Side-chain replacements in a minibinder against a bS18 alanine acetyltransferase

A lone arginine stands among the acidic and aromatic side chains of the site considered here. The target is the [ribosomal protein bS18]-alanine N-acetyltransferase from Eubacteriales, and the binder is a helical minibinder of 93 residues. All structures and binding effects are computed rather than measured, and may be mistaken.

Target sequence: MEQEKITIRKMNIEDIPAVFEIEQSIFSIPWSEKSFKDSLESENTNFVVALCNDEIVGYIGMYVFGEEADISNVAVSLKHRRKHIAQNMLDYIFDWSQNKKIKNLTLEVRETNVPAIKLYEKNGFKEAGIRKDYYEKPKENAVIMWKQNL

Starting design: MSEEEKSKALRELKKVRDEIAKKLREKGLTKKEIIVNTLFYLAEKAIGKLSKKDALFALKIFVDKEARDSGVSEDELLKVYEKIKKIIEKAYA

Backbone model:
Amino acid sequence: MEQEKITIRKMNIEDIPAVFEIEQSIFSIPWSEKSFKDSLESENTNFVVALCNDEIVGYIGMYVFGEEADISNVAVSLKHRRKHIAQNMLDYIFDWSQNKKIKNLTLEVRETNVPAIKLYEKNGFKEAGIRKDYYEKPKENAVIMWKQNL
Amino acid sequence: MSEEEKSKALRELKKVRDEIAKKLREKGLTKKEIIVNTLFYLAEKAIGKLSKKDALFALKIFVDKEARDSGVSEDELLKVYEKIKKIIEKAYA
């Protein structure tokens, strides 16, 4: 359908209020706007936004440590819970990571978040371990997943 | 950074890590111990590979994420971060 235009691009300072609104809607203990701003000042982070018809509808952040990177979040506005938005952000991140010669990606996800786990498995992530009682509000295990050999 | 400066920083990081980890282990604070060990591991990997500014930002972002997700006290993790920061600043001086 030509009527939805989805764009993925690097996050900039002007995006932060909209990103923060999404963050607050999803996390009980959200990052501050200052934390997002500080992350944009580092060359070893990669924060991107997804836009649908020029509205910010999701974001993904990662930080790079040598040849490895950790994906901190994949967040999509509850209003736009379409599977392809998250997939488009992941595709951008994978291309960016390959260009930076990153070899391994890691993430954590709530054990009960089956849709997210399925999405990550589809994209080559594999379960690598469990962090017992890692998450709070509610208390829950985290599944550690790795995508290796990019 | 010279190999001597890097070596000295790595030895100091190990000493501080072992001290903190021992105290956490004695208190049975396993989740916090794992997070602290990981923070030191990231610091060890950063020295000599990243600029001072980038190393400190990466460590601070890790602290922010762990505090948000795990509920381990941000103030406690920041105290550990500040000890690591001093070692890094000296090494890059």

The first variant combines I to H at position 61, F to R at position 62 and D to N at position 69, all in helix 3. For binding to the target, the set is predicted to be beneficial. Where F62 only grazes target Y63, R62 forms salt bridges with target D70 and E108, despite lying near the arginine, R131. H61 keeps the contact of I61 with target Y63 and adds a hydrogen bond, while N69 gains one to target Y134. A positive charge plausibly suits the acidic pair, but no replacement is tested alone. All three are carried forward.

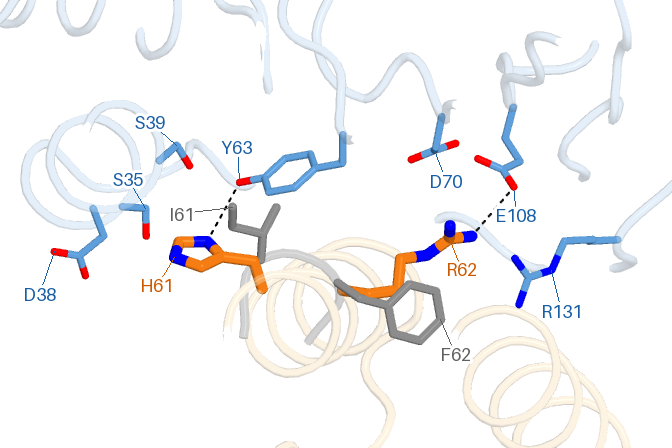
I to H at position 61 and F to R at position 62, with old side chains gray, new ones orange and target residues, including Y63, D70 and E108, blue. Here and below, any dashes link polar atoms that lie close in one sampled model; the description keeps to bonds found in a majority of the models.

It seems that I to D at position 35, D to N at position 54 and H to T at position 61, placed together in the running best, are strongly unfavorable to predicted binding. Beforehand, I35 in helix 2 brushes target R131, while D54 and H61 hydrogen-bond to target N44 and Y63. The variant cannot be placed reliably on the target, so the cause stays open.

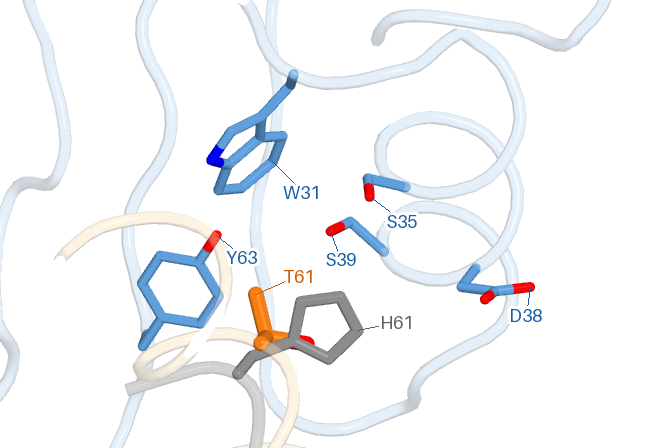
H to T at position 61, with target W31, S35 and Y63.

The next variant, Y in place of S at position 70, is a much weaker binder in the prediction. The small S70 of helix 3 rests against target Y134. A tyrosine ring may be hard to accommodate there, although no dependable complex is available to show it.

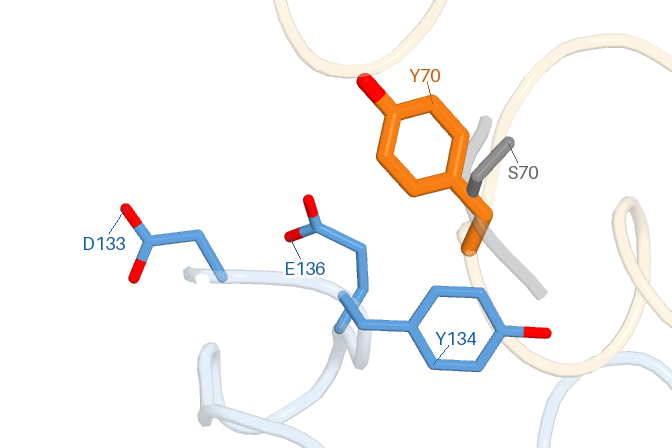
S to Y at position 70, beside target D133, Y134 and E136.

Carrying I to D at position 34, the modelled complex appears far more stable than the running best. I34, in helix 2, scarcely reaches target R131, whereas D34 forms a salt bridge with it, and binder T38 gains a hydrogen bond to the same arginine. The gain probably comes from giving this charge a complementary partner. The replacement is kept.

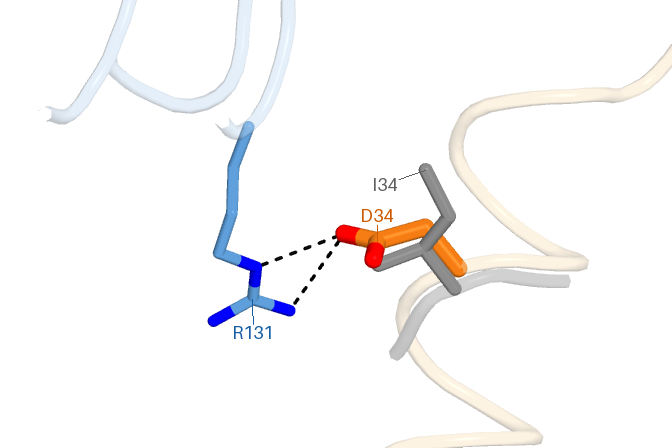
I to D at position 34, with target R131.

Under A to F at position 46, computed binding is worse. Both residues contact target F65 from helix 2, but binder L42 now loses its own contact with that ring, and binder Y41 its hydrogen bond to target E68. The added bulk seems to disturb its neighbors.

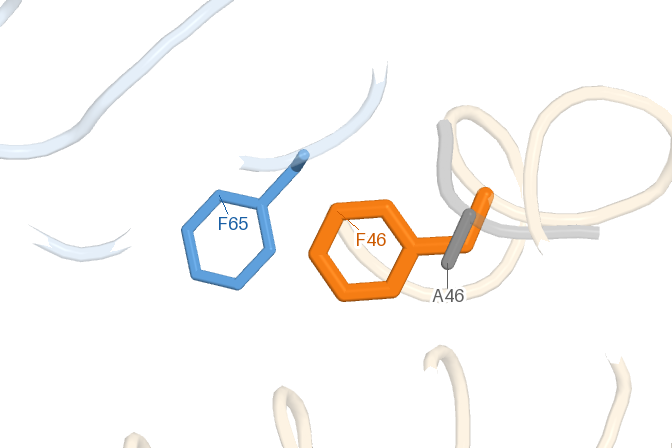
A to F at position 46, with target F65.

With K to V at position 45, also in helix 2, binding drops in the model. K45 lies along target F65 and ends in a salt bridge with target E68. Valine, short and uncharged, hardly reaches the ring and cannot form the bridge, which likely explains the loss.

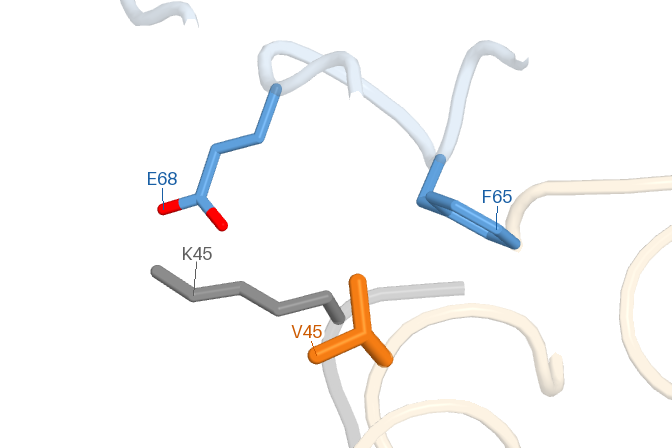
K to V at position 45, with target F65 and E68.

For binding, the combination of Y to H at position 41, L to S at position 50 and H to I at position 61 is predicted to be detrimental. Position 41 loses its hydrogen bond to target E68, and position 61 its bond to target Y63. In the loop, S50 exchanges packing against target N44 for a glancing contact with G66. Any of these losses could contribute.

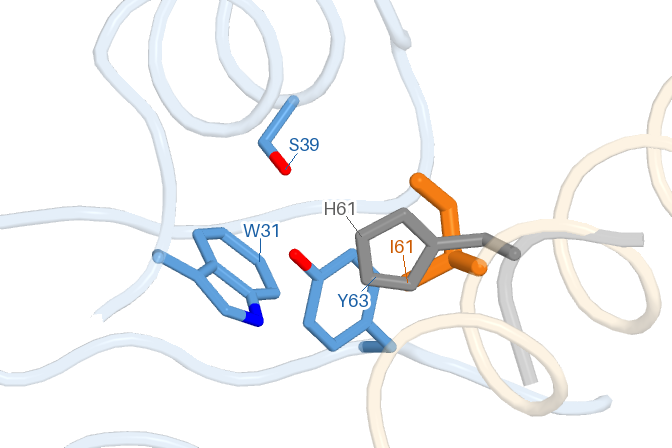
H to I at position 61, with target W31, S39 and Y63.

Placed in the running best, L to N at position 50 seems favorable to modelled binding. From the loop between helices 2 and 3, leucine leans on target N44, while asparagine hydrogen-bonds to the target backbone at V64 and G66. An amide appears well suited to this accessible main chain. Binder A58 and L59 also gain contacts with target Y63 and F65, respectively, and N50 is carried forward.

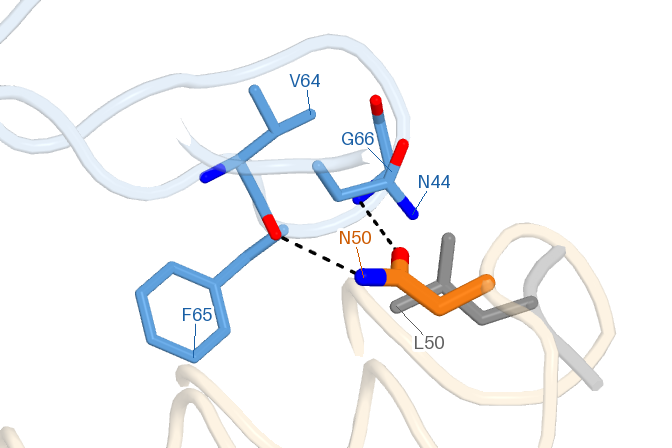
L to N at position 50, with target N44, V64, F65 and G66.

A variant with E to M at position 66, N to Y at position 69 and S to Y at position 70 is expected to be a far weaker binder. E66 pairs with target R131 and hydrogen-bonds to Y134, whereas M66 makes no lasting contact. Both new tyrosines lie against target Y134, but the hydrogen bond from position 69 is gone. Lost polar contacts and added bulk are both plausible causes.

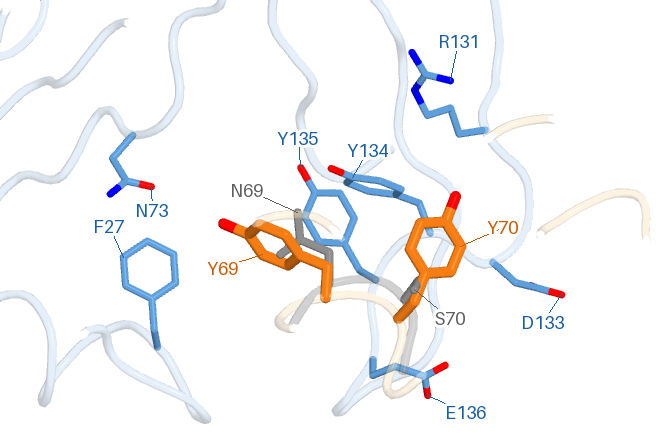
N to Y at position 69 and S to Y at position 70, with target R131, Y134, Y135 and E136.

With A to F at position 58, the computed complex appears much less stable than the running best. This helix 3 position touches target Y63 and F65 either way, but binder L59 loses contact with target F65, and binder D64 its hydrogen bond to target W31. In these surroundings, the larger ring may unseat the helix.

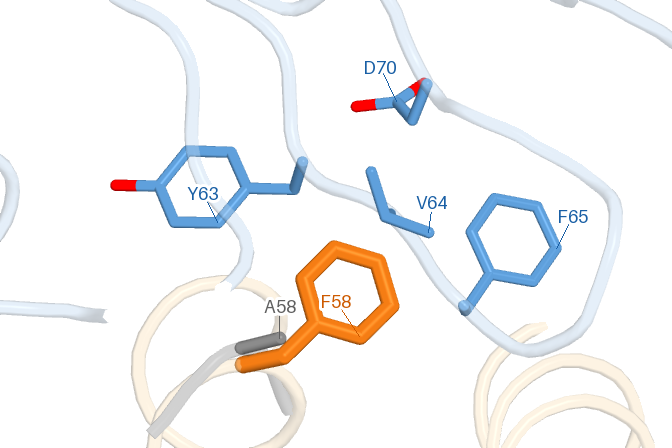
A to F at position 58, with target Y63, V64 and F65.

Under T to P at position 30, L to V at position 42 and A to F at position 58, predicted binding is essentially unaffected. Position 30 stays out of contact, V42 still meets target F65, and F58 now also reaches target N44 and T45. The smaller valine may make room for the ring, though a role for the proline cannot be excluded. The set is not adopted.

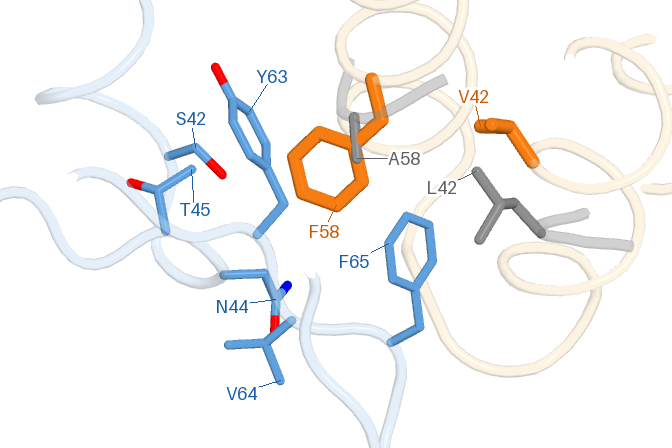
A to F at position 58 and L to V at position 42, with target N44, T45, Y63 and F65.

After I to V at position 35, binding holds steady in the model. Either side chain only skims target R131 and Y134, so the missing carbon presumably matters little. The running best keeps I35.

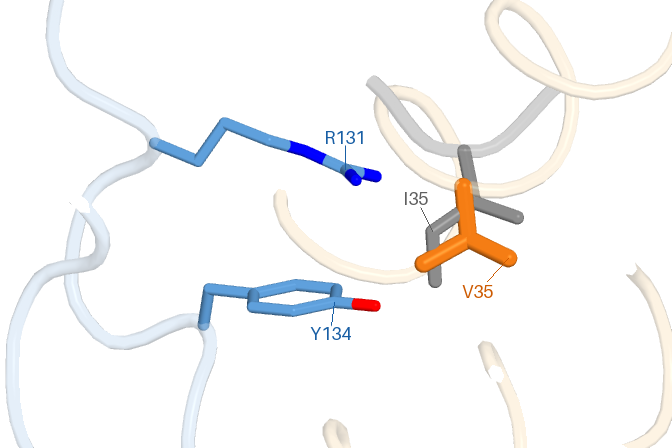
I to V at position 35, with target R131 and Y134.

For binding to the target, K to G at position 31 is predicted to be highly detrimental. From helix 2, K31 hydrogen-bonds to the backbone of target D133, lies against Y134 and forms a salt bridge with E136. Glycine does none of this and may also loosen the helix.

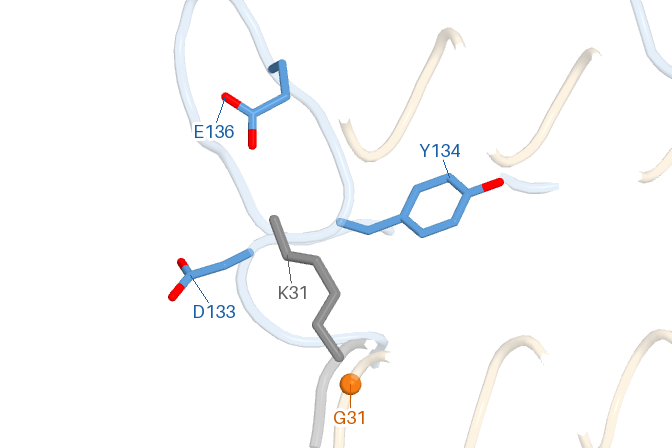
K to G at position 31, with target D133, Y134 and E136.

Together, D to T at position 34, K to Q at position 49 and E to Y at position 66 seem very unfavorable to computed binding. T34 still hydrogen-bonds to target R131 and Y66 still touches target Y134, but neither offers the arginine a negative charge. Q49 likewise gives up a salt bridge with target E67. Neutral contacts apparently cannot replace these ion pairs, although their separate shares are unknown.

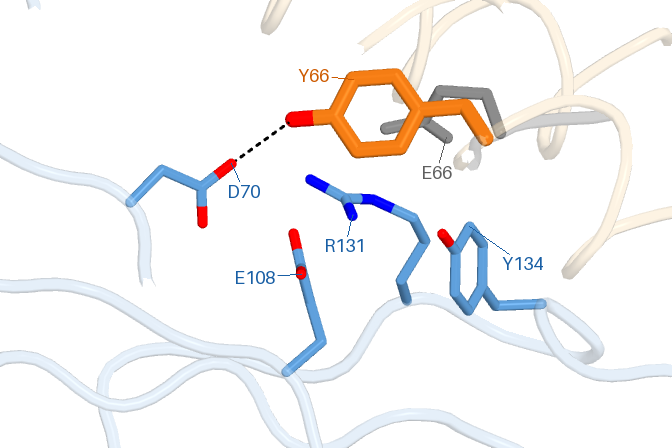
E to Y at position 66, with target E108, R131 and Y134.

The variant with E to K at position 5 is predicted to bind neither more strongly nor more weakly. Neither residue engages the target from this position in helix 1, which fits the indifference to charge reversal. The replacement is not kept.

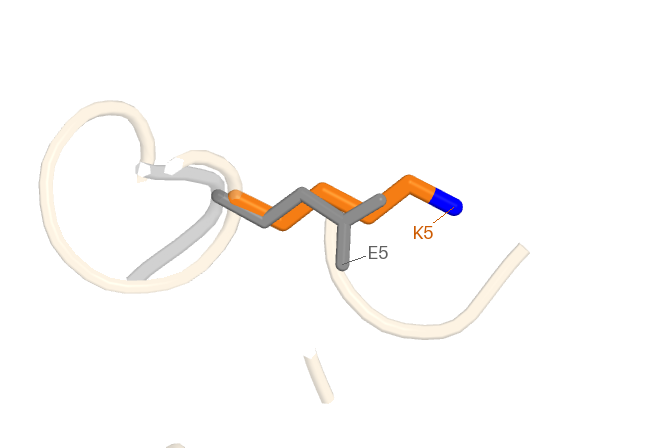
E to K at position 5, with no target residue near enough to draw.

Carrying N to V at position 50, R to K at position 62 and R to I at position 68, the modelled complex appears far less stable. K62 preserves the salt bridges with target D70 and E108, but V50 loses the hydrogen bonds to the target backbone. I68 only packs against target I29, whereas R68 also bonds to its backbone, pairs with target E23 and contacts W31. Positions 50 and 68 are thus the likelier causes.

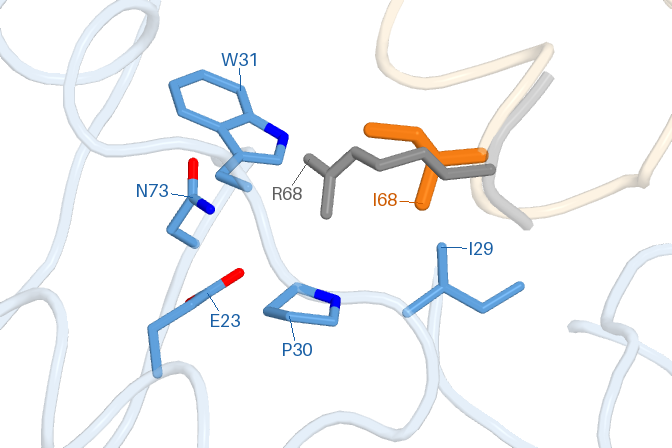
R to I at position 68, with target E23, I29 and W31.

Under K to P at position 31, predicted binding is worse. Proline merely brushes target K132 and gives up the contacts of lysine with target D133, Y134 and E136. The contacts do not explain why it costs less than glycine.

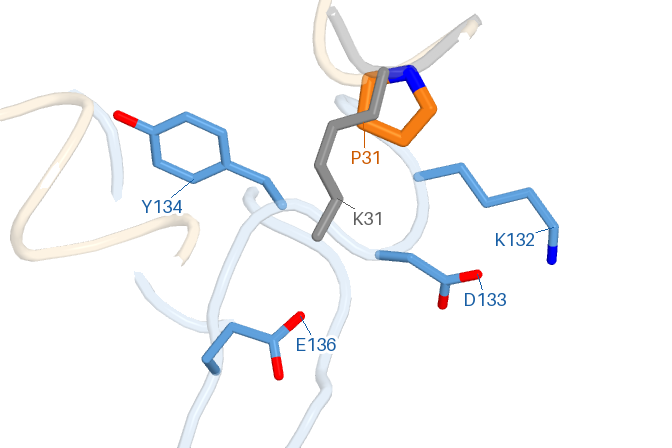
K to P at position 31, with target K132, D133, Y134 and E136.

The best design overall carries D34, N50, H61, R62 and N69, and is predicted to bind far better than the starting design.

Final design: MSEEEKSKALRELKKVRDEIAKKLREKGLTKKEDIVNTLFYLAEKAIGKNSKKDALFALKHRVDKEARNSGVSEDELLKVYEKIKKIIEKAYA

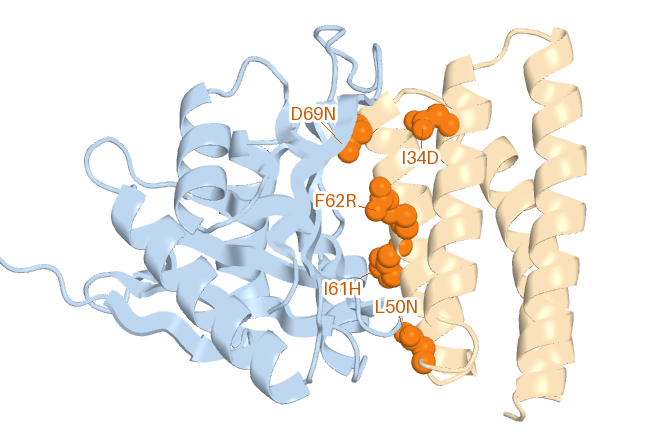
The final complex, with the target pale blue, the binder pale orange and side chains that differ from the start as orange spheres.

The predictions favor a binder that matches the target's charges locally. Acidic residues at binder positions 34 and 66 meet target R131, while basic residues at 31, 45 and 68 meet target E136, E68 and E23, and those at 62 and 65 share target D70 and E108. An amide at binder position 50 suits the target backbone at V64 and G66. Binder H61 and N69 sit against target tyrosines, though they, like R62, are supported only by combined replacements.

Around target F65, the predictions favor modest nonpolar side chains: leucine at binder positions 42 and 59, and alanine at 46 and 58. They disfavor a large ring introduced alone at position 46, 58 or 70, and the exchange of salt-bridging residues for neutral ones.